# Designing a nanobody against a bacterial phosphatase-domain protein

The target is a bacterial tyrosine specific protein phosphatases domain-containing protein.

Target sequence, possibly a single domain: MWTWSLNWGEITPYIVVGSCPMTPGDIIRIREETGVSALFSLQHDECLAYWKIDAKAMCHAAKKLKLATMRCPIRDFDVPDMRRNLPRAISTLAHLLRSGHRTYVHCTAGLGRSPLTVLGYLILMENVHKDEAIRLILRGRPDAVPAWEALYGACDDLENLYREDISMRAYELYETGVNQDPLMDWTKAKFAVFKKELIKYVVDQTV

Starting nanobody, numbered sequentially like the target, without an antibody scheme: DVQLQASGGGSVQAGGSLRLSCVASQNIFRRYQVGWYRQVPGSQRERVALIVHDVLIYAGSVEGRFTISRDNAKNSIYLQMNNLKPEDSAVYYCRAARSSSYWGQGTQVTVSS

This is the structural model for those sequences.
Amino acid sequence: MWTWSLNWGEITPYIVVGSCPMTPGDIIRIREETGVSALFSLQHDECLAYWKIDAKAMCHAAKKLKLATMRCPIRDFDVPDMRRNLPRAISTLAHLLRSGHRTYVHCTAGLGRSPLTVLGYLILMENVHKDEAIRLILRGRPDAVPAWEALYGACDDLENLYREDISMRAYELYETGVNQDPLMDWTKAKFAVFKKELIKYVVDQTV
Amino acid sequence: DVQLQASGGGSVQAGGSLRLSCVASQNIFRRYQVGWYRQVPGSQRERVALIVHDVLIYAGSVEGRFTISRDNAKNSIYLQMNNLKPEDSAVYYCRAARSSSYWGQGTQVTVSS
């Protein structure tokens, strides 16, 4: 039986991944011991209800400590929901990091949804090769088990959504002749378009 | 119910080789994060080698000497251990993880000087 404990691991100088805070005291401890300036929660309301976490008290505690807070709820153990929400989660993380925050990224245990989000961020926004990205994650969170199928599915969804832009950029690369490989031209164009579109994804998702 | 059975341990002189096998009772290894861990009495279980999707991850102490592989047709994963050292002596456990984890019961590796 899994038992909650507050624990975390540093992935990069600006990204910490960990288990959820359960109380305002846990938020204080996270700030004091990790030095983060932002909290990014992937917990779904169903997780908050199950663990009896008072979301308003947590938000209030974070405000008193002048921590930036963002949420992108994703259902636990729900690969389709992970796939659907990954673009927004990656974009939200990118926004926090580009704003200069050292960010604590969490779900409930910090082993599934939050490592997956950081994996996607490193690959899509920082152009880190998948081998190195997972090595970085497993160095800080040795027990992480990110759902790779959700990431590849989200990439497929983004590719379909932006196919015209990718095609145009791939053709531009083809004209340079640098790669002499249409698949490499496509792949480079794809990730350039993903990064461009994900930077603005959260800004474009207003109420 | 999934069971993992680890085998292939034994006693060997330093510099020798062993091959560990882990067989699953069901066809799960294709879709799971799989690997080998080891434990010396009184210590925490440590990660030795993983297959994460198609990425192979090794502990620094075994890189270049150990090779993890997977045969999905045989529901098996393997650990080829070459140039064994006394500090490699431990009980070796296989693991398959997705939303939950399954562990093998372990196989003893003893490397003598």

All structures and effects on binding here are computed rather than measured, and may be mistaken.

## 1. Arg98Lys

Arg98, in the binder's CDR3 loop, forms a salt bridge with target Glu149. What happens with lysine instead?

Prediction: The change is predicted to be harmless, but brings no gain, so the starting nanobody remains the parent sequence. Lys98 loses the bridge and only grazes target Val145, suggesting that this charge pair contributes little.

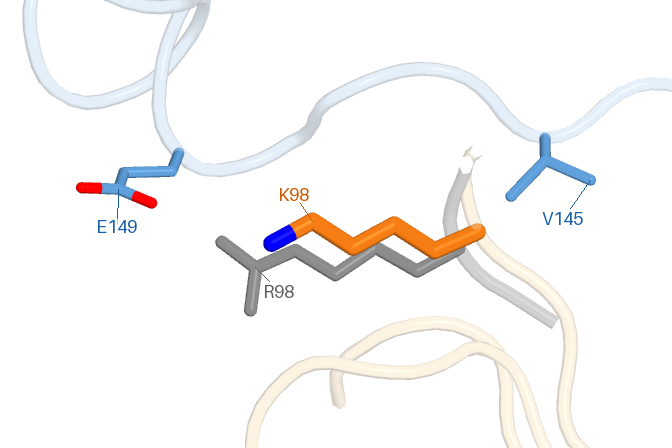
Arg98Lys, with the old side chain gray, the new one orange, and target Val145 and Glu149 blue. These views use one predicted model apiece and draw its polar contacts as dashes; the text counts only contacts that most of the models share.

## 2. Leu56Met and Ser99Asp

In CDR2, the backbone of binder Leu56 hydrogen-bonds to target Arg135, while Ser99 in CDR3 rests against target Phe77. How do methionine and aspartate compare?

Prediction: The pair is predicted to be harmful and is dropped. The binder has no reliable modelled position, and the effects of the two changes cannot be separated.

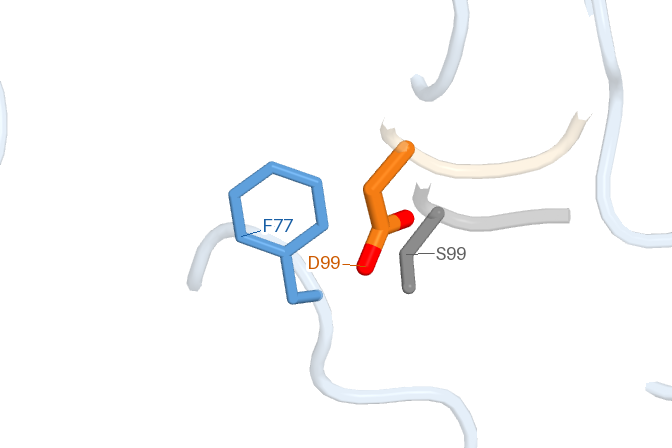
Ser99Asp beside target Phe77.

## 3. Ile57Thr

Binder Ile57, in CDR2, lies against target Arg135. What does a smaller, polar threonine do here?

Prediction: Threonine is predicted to be harmful, so isoleucine stays. No dependable complex emerges, though less nonpolar surface against the arginine's carbon chain is a possible cause.

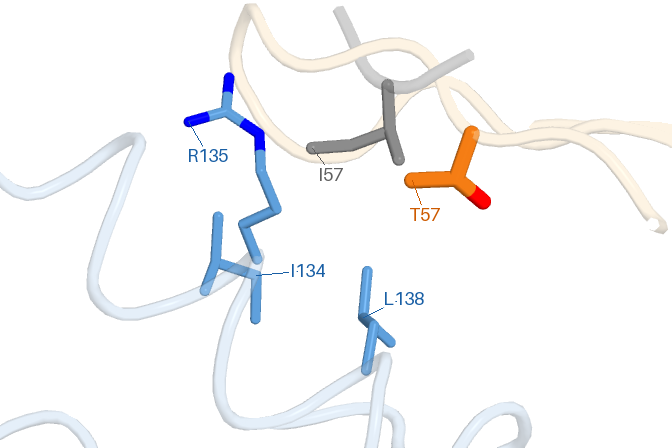
Ile57Thr with target Ile134, Arg135 and Leu138.

## 4. Leu50Ile

Leu50, in the binder's CDR2, only brushes target Leu138. Does moving its side-chain branch matter?

Prediction: The swap is predicted to be harmful and is not kept. The binder's placement becomes uncertain, which so faint an original contact does not explain.

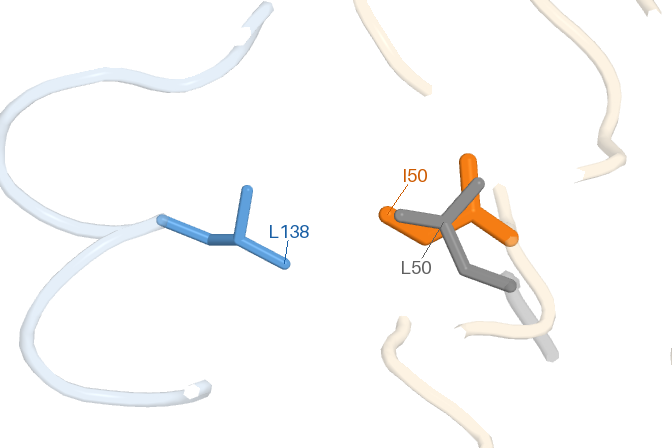
Leu50Ile near target Leu138.

## 5. His53Thr and Ser99Asp

Binder His53, in CDR2, sits against target Trp148 and Tyr152 and hydrogen-bonds to the latter. Binder Ser99 touches target Phe77. What if they become threonine and aspartate?

Prediction: Together they are predicted to be harmful, and the parent sequence stands. No trustworthy arrangement is found. Losing the histidine ring or placing a charge beside Phe77 could each be responsible.

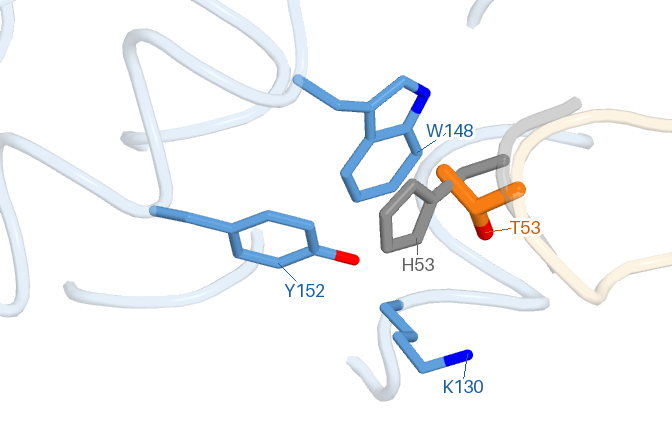
His53Thr with target Lys130, Trp148 and Tyr152.

## 6. Leu56Lys

Binder Leu56 bonds to target Arg135 through its backbone. What follows from giving it a positively charged side chain?

Prediction: Lysine is predicted to be harmful and is set aside. Repulsion from Arg135 is conceivable, but the modelled complex is too uncertain to show it.

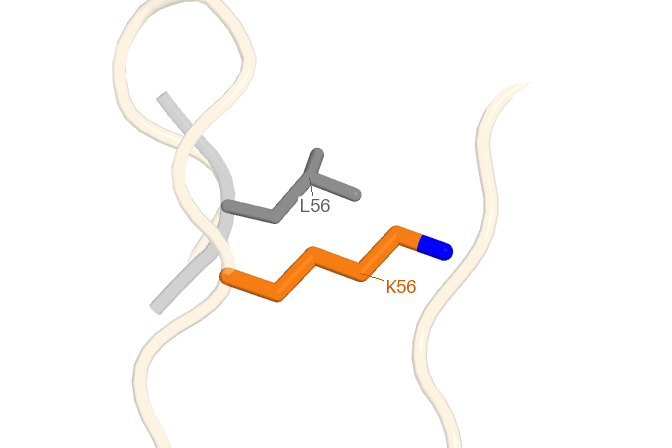
Leu56Lys, with no target residue close enough to draw.

## 7. His53Phe and Ala97Ile

Binder His53 meets target Trp148 and Tyr152, while Ala97 in CDR3 scarcely reaches target Val145. How does a design with more hydrophobic residues at both positions fare?

Prediction: This combination is predicted to be harmful and is discarded. The binder cannot be placed with confidence. Phenylalanine cannot make histidine's hydrogen bond to Tyr152, but crowding by isoleucine may also contribute.

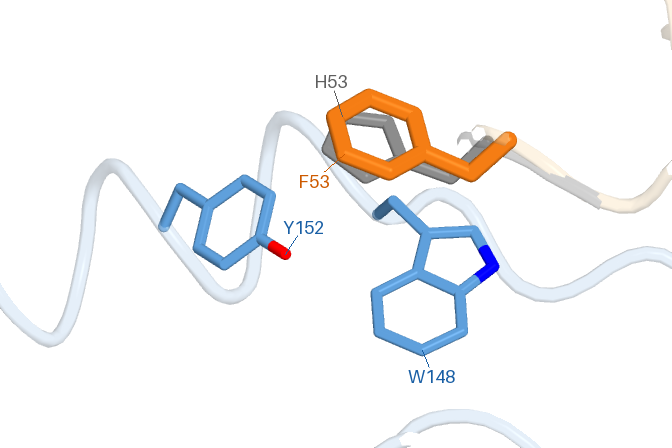
His53Phe beside target Trp148 and Tyr152.

## 8. Ser99Phe

The binder's small, polar Ser99 touches target Phe77. What does a large aromatic side chain do in its place?

Prediction: Phenylalanine is predicted to be very helpful, and this design becomes the parent sequence. Phe99 keeps the contact with Phe77 and adds target Val79, probably covering a hydrophobic patch that serine leaves exposed.

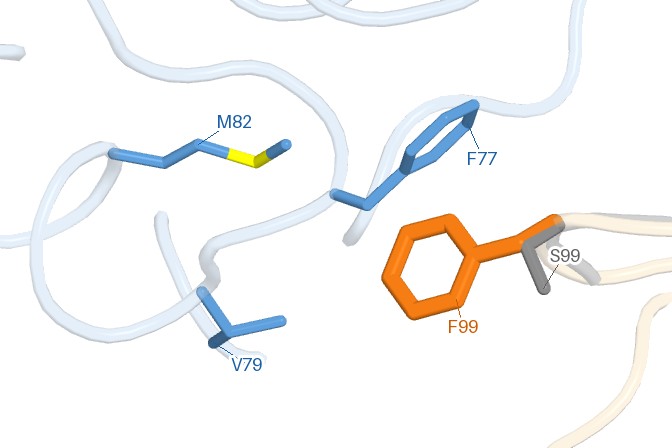
Ser99Phe with target Phe77, Val79 and Met82.

## 9. His53Lys

Binder His53 offers target Trp148 and Tyr152 a ring, with a hydrogen bond to the tyrosine. How does flexible, charged lysine compare?

Prediction: It is predicted to be very harmful, so histidine remains. Lys53 still touches both aromatic residues but loses the hydrogen bond, suggesting that contact alone is insufficient here.

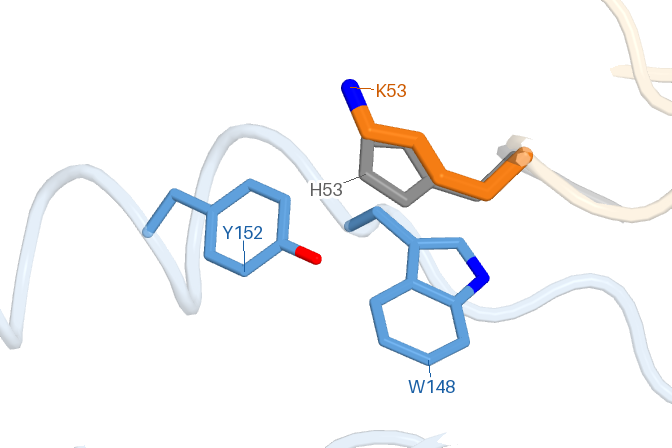
His53Lys beside target Trp148 and Tyr152.

## 10. Phe99Tyr

Binder Phe99 lies against target Phe77 and Val79. What is the effect of adding a hydroxyl to its ring?

Prediction: The addition is predicted to be harmful, and Phe99 stays. Tyr99 holds on to Val79 but loses Phe77, perhaps because the ring shifts to accommodate its polar tip.

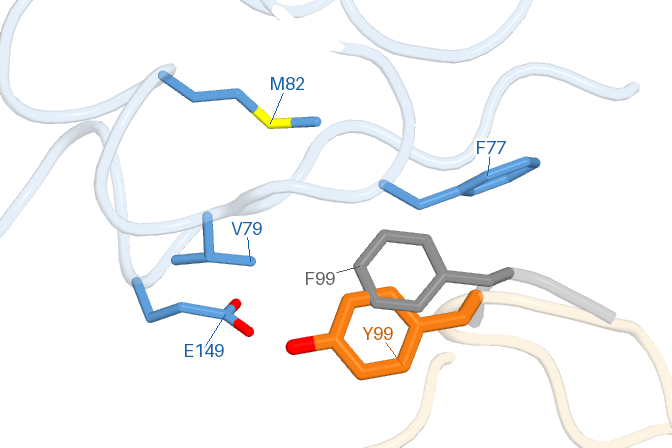
Phe99Tyr with target Phe77, Val79, Met82 and Glu149.

## 11. Val52Phe and Arg95Ile

Binder Val52, in CDR2, nestles against target Ile134 and Trp148. Arg95, in CDR3, only skims target Asp143 in the current parent sequence. What comes of enlarging the first and making the second nonpolar?

Prediction: These changes are predicted to be very harmful, and neither is kept. No reliable binding arrangement remains. Phenylalanine may be too bulky, although its effect is not isolated from the loss of arginine.

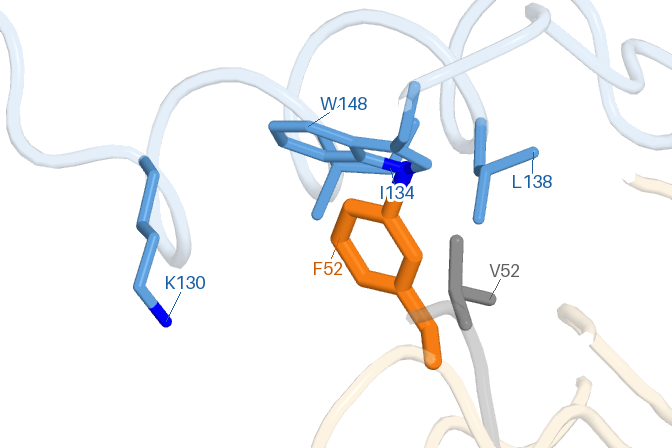
Val52Phe with target Lys130, Ile134, Leu138 and Trp148.

## 12. Asp54Ala and Ile57Phe

Binder Asp54, in CDR2, forms a salt bridge with target Lys130 but also lies near negatively charged target Asp131. Binder Ile57 leans on target Arg135. What if the charge goes and a ring replaces isoleucine?

Prediction: The pair is predicted to be very harmful, leaving the parent sequence unchanged. Ala54 makes no lasting contact, while Phe57 touches target Ile134, Arg135 and Leu138. Binder Val52 trades target Trp148 for Leu138, and binder Leu56 loses its backbone bond to Arg135. The new packing apparently fails to offset these losses.

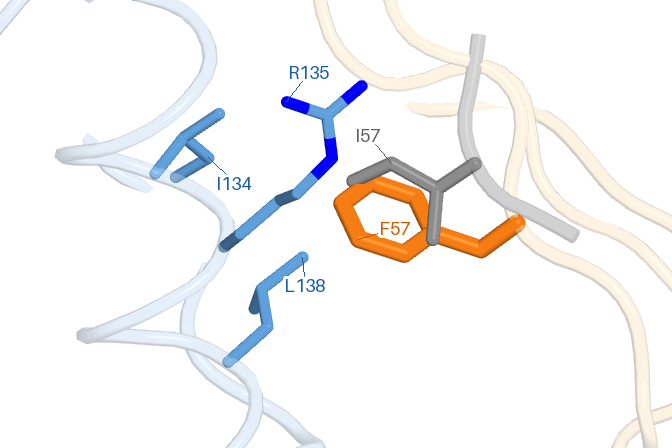
Ile57Phe with target Ile134, Arg135 and Leu138.

## 13. Asp54Asn

Binder Asp54 has both an opposite charge, target Lys130, and a like charge, target Asp131, nearby. How does neutral asparagine shift the balance?

Prediction: Removing the charge is predicted to be harmful, so aspartate is retained. Asn54 finds no steady partner, and binder Val52 loses target Trp148. The salt bridge seems to outweigh the repulsion and may help position the loop.

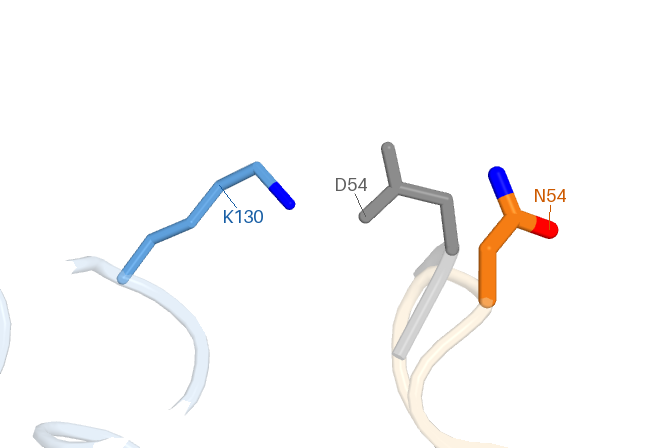
Asp54Asn near target Lys130.

## 14. Leu50Phe

Binder Leu50 hardly reaches target Leu138. What happens with the larger phenylalanine?

Prediction: The change is predicted to be very harmful and is dropped. Phe50 has no stable target contact. Binder Arg47, in the framework, gains packing against target Pro142 and a salt bridge with target Asp143, while binder Val52 moves from target Trp148 to Leu138. The extra bulk may push the interface into a poorer fit.

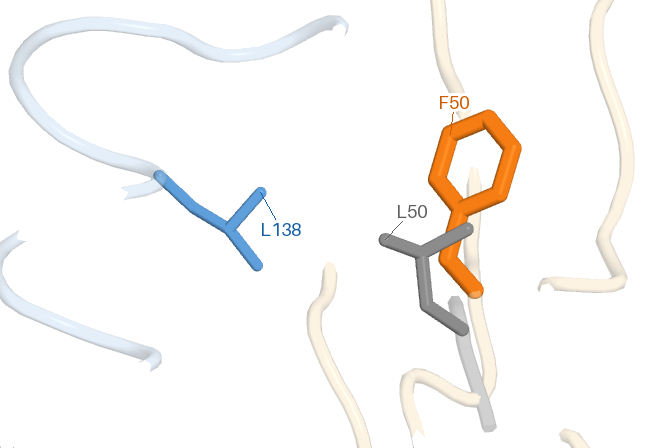
Leu50Phe near target Leu138.

## 15. Arg31Tyr and Val55Ile

Binder Arg31, in CDR1, has no consistent target contact, and Val55, in CDR2, touches target Asp131 and Ile134. How do tyrosine and isoleucine fare?

Prediction: Together they are predicted to be helpful, and both enter the parent sequence. Tyr31 settles against target Glu149, and Ile55 meets target Lys130, Asp131 and Trp148. Binder Asp54 is also no longer close to Asp131. Added packing and reduced repulsion may both contribute, but neither change can be credited alone.

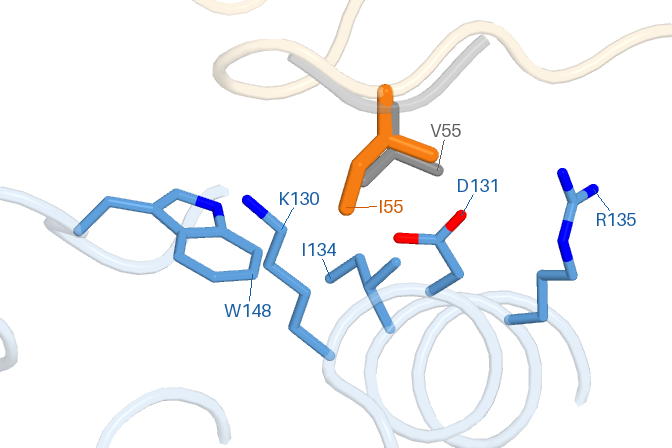
Val55Ile with target Lys130, Asp131, Ile134, Arg135 and Trp148.

## 16. His53Gly

Binder His53 still contacts target Trp148 and bonds to target Tyr152. What if glycine removes its side chain and frees the backbone?

Prediction: Glycine is predicted to be harmful and is not adopted. Gly53 only grazes Trp148, and binder Ile57 loses target Arg135. This fits a role for histidine's ring and hydrogen bond in anchoring CDR2.

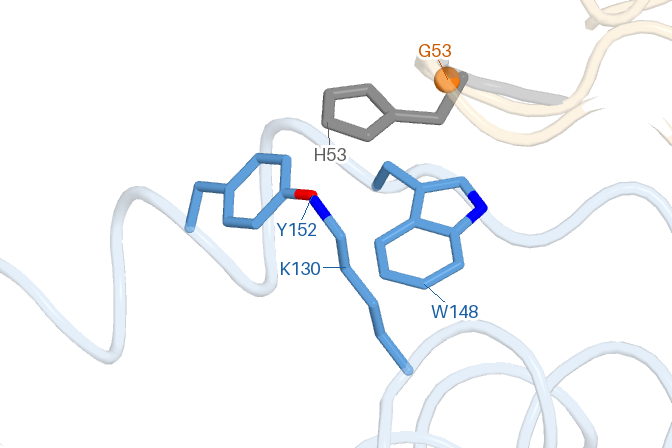
His53Gly with target Lys130, Trp148 and Tyr152.

## 17. Val52Thr

Binder Val52 rests against target Ile134 and Trp148. What happens when one of its methyl groups becomes a hydroxyl?

Prediction: Threonine is predicted to be helpful and is carried forward. Thr52 still touches Ile134 and now hydrogen-bonds to Trp148. Its valine-like shape probably preserves the fit while giving the tryptophan a polar partner.

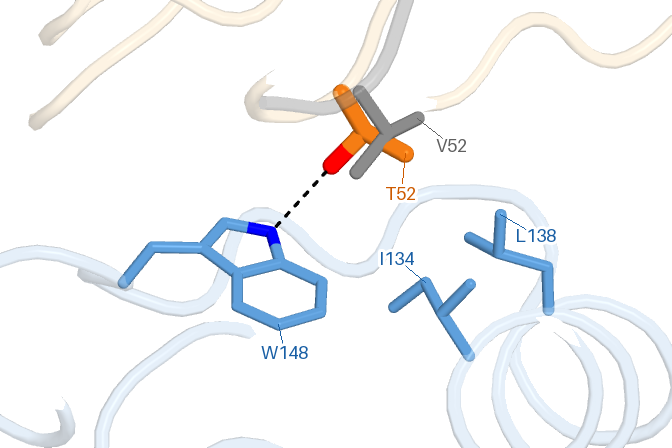
Val52Thr with target Ile134, Leu138 and Trp148.

## What does this target want from a binder?

The best design comes from design 17 and carries Arg31Tyr, Val52Thr, Val55Ile and Ser99Phe. It is predicted to be far better than the starting nanobody, with a confidently modelled interface.

Final sequence: DVQLQASGGGSVQAGGSLRLSCVASQNIFRYYQVGWYRQVPGSQRERVALITHDILIYAGSVEGRFTISRDNAKNSIYLQMNNLKPEDSAVYYCRAARFSSYWGQGTQVTVSS

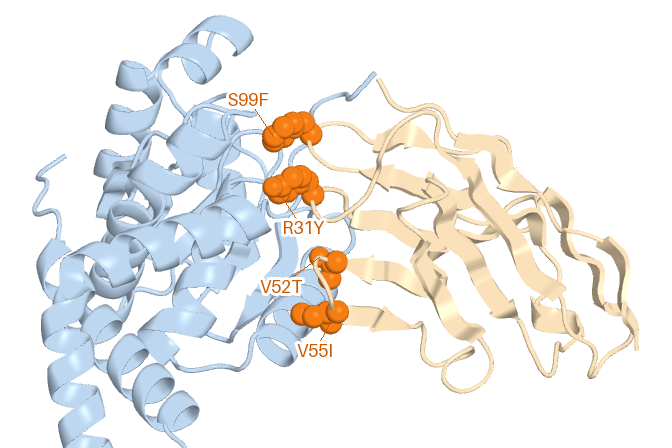
The final complex, with the target pale blue, the binder pale orange, and side chains that differ from the start as orange spheres.

The predictions favor phenylalanine at binder position 99, against target Phe77 and Val79. In CDR2 they favor specific polar partners: a compact threonine at 52 for target Trp148, histidine at 53 for target Trp148 and Tyr152, and a negative charge at 54 for target Lys130. Binder Tyr31 and Ile55 are favored as a pair, and Leu56 and Ile57 hold target Arg135 through backbone and side chain respectively.

Binder Gln33 and Arg47 bond to the target backbone at Ala144 and Pro142, though no design tests replacing them. Binder Ala97 touches target Val145, and Arg98 pairs with target Glu149 but tolerates lysine.

The predictions argue against replacing binder Leu50 or His53, neutralizing Asp54, or using lysine at 56, threonine at 57 or tyrosine at 99. Phenylalanine at 52 or 57 and aspartate at 99 also look unpromising, although each appears only alongside another change.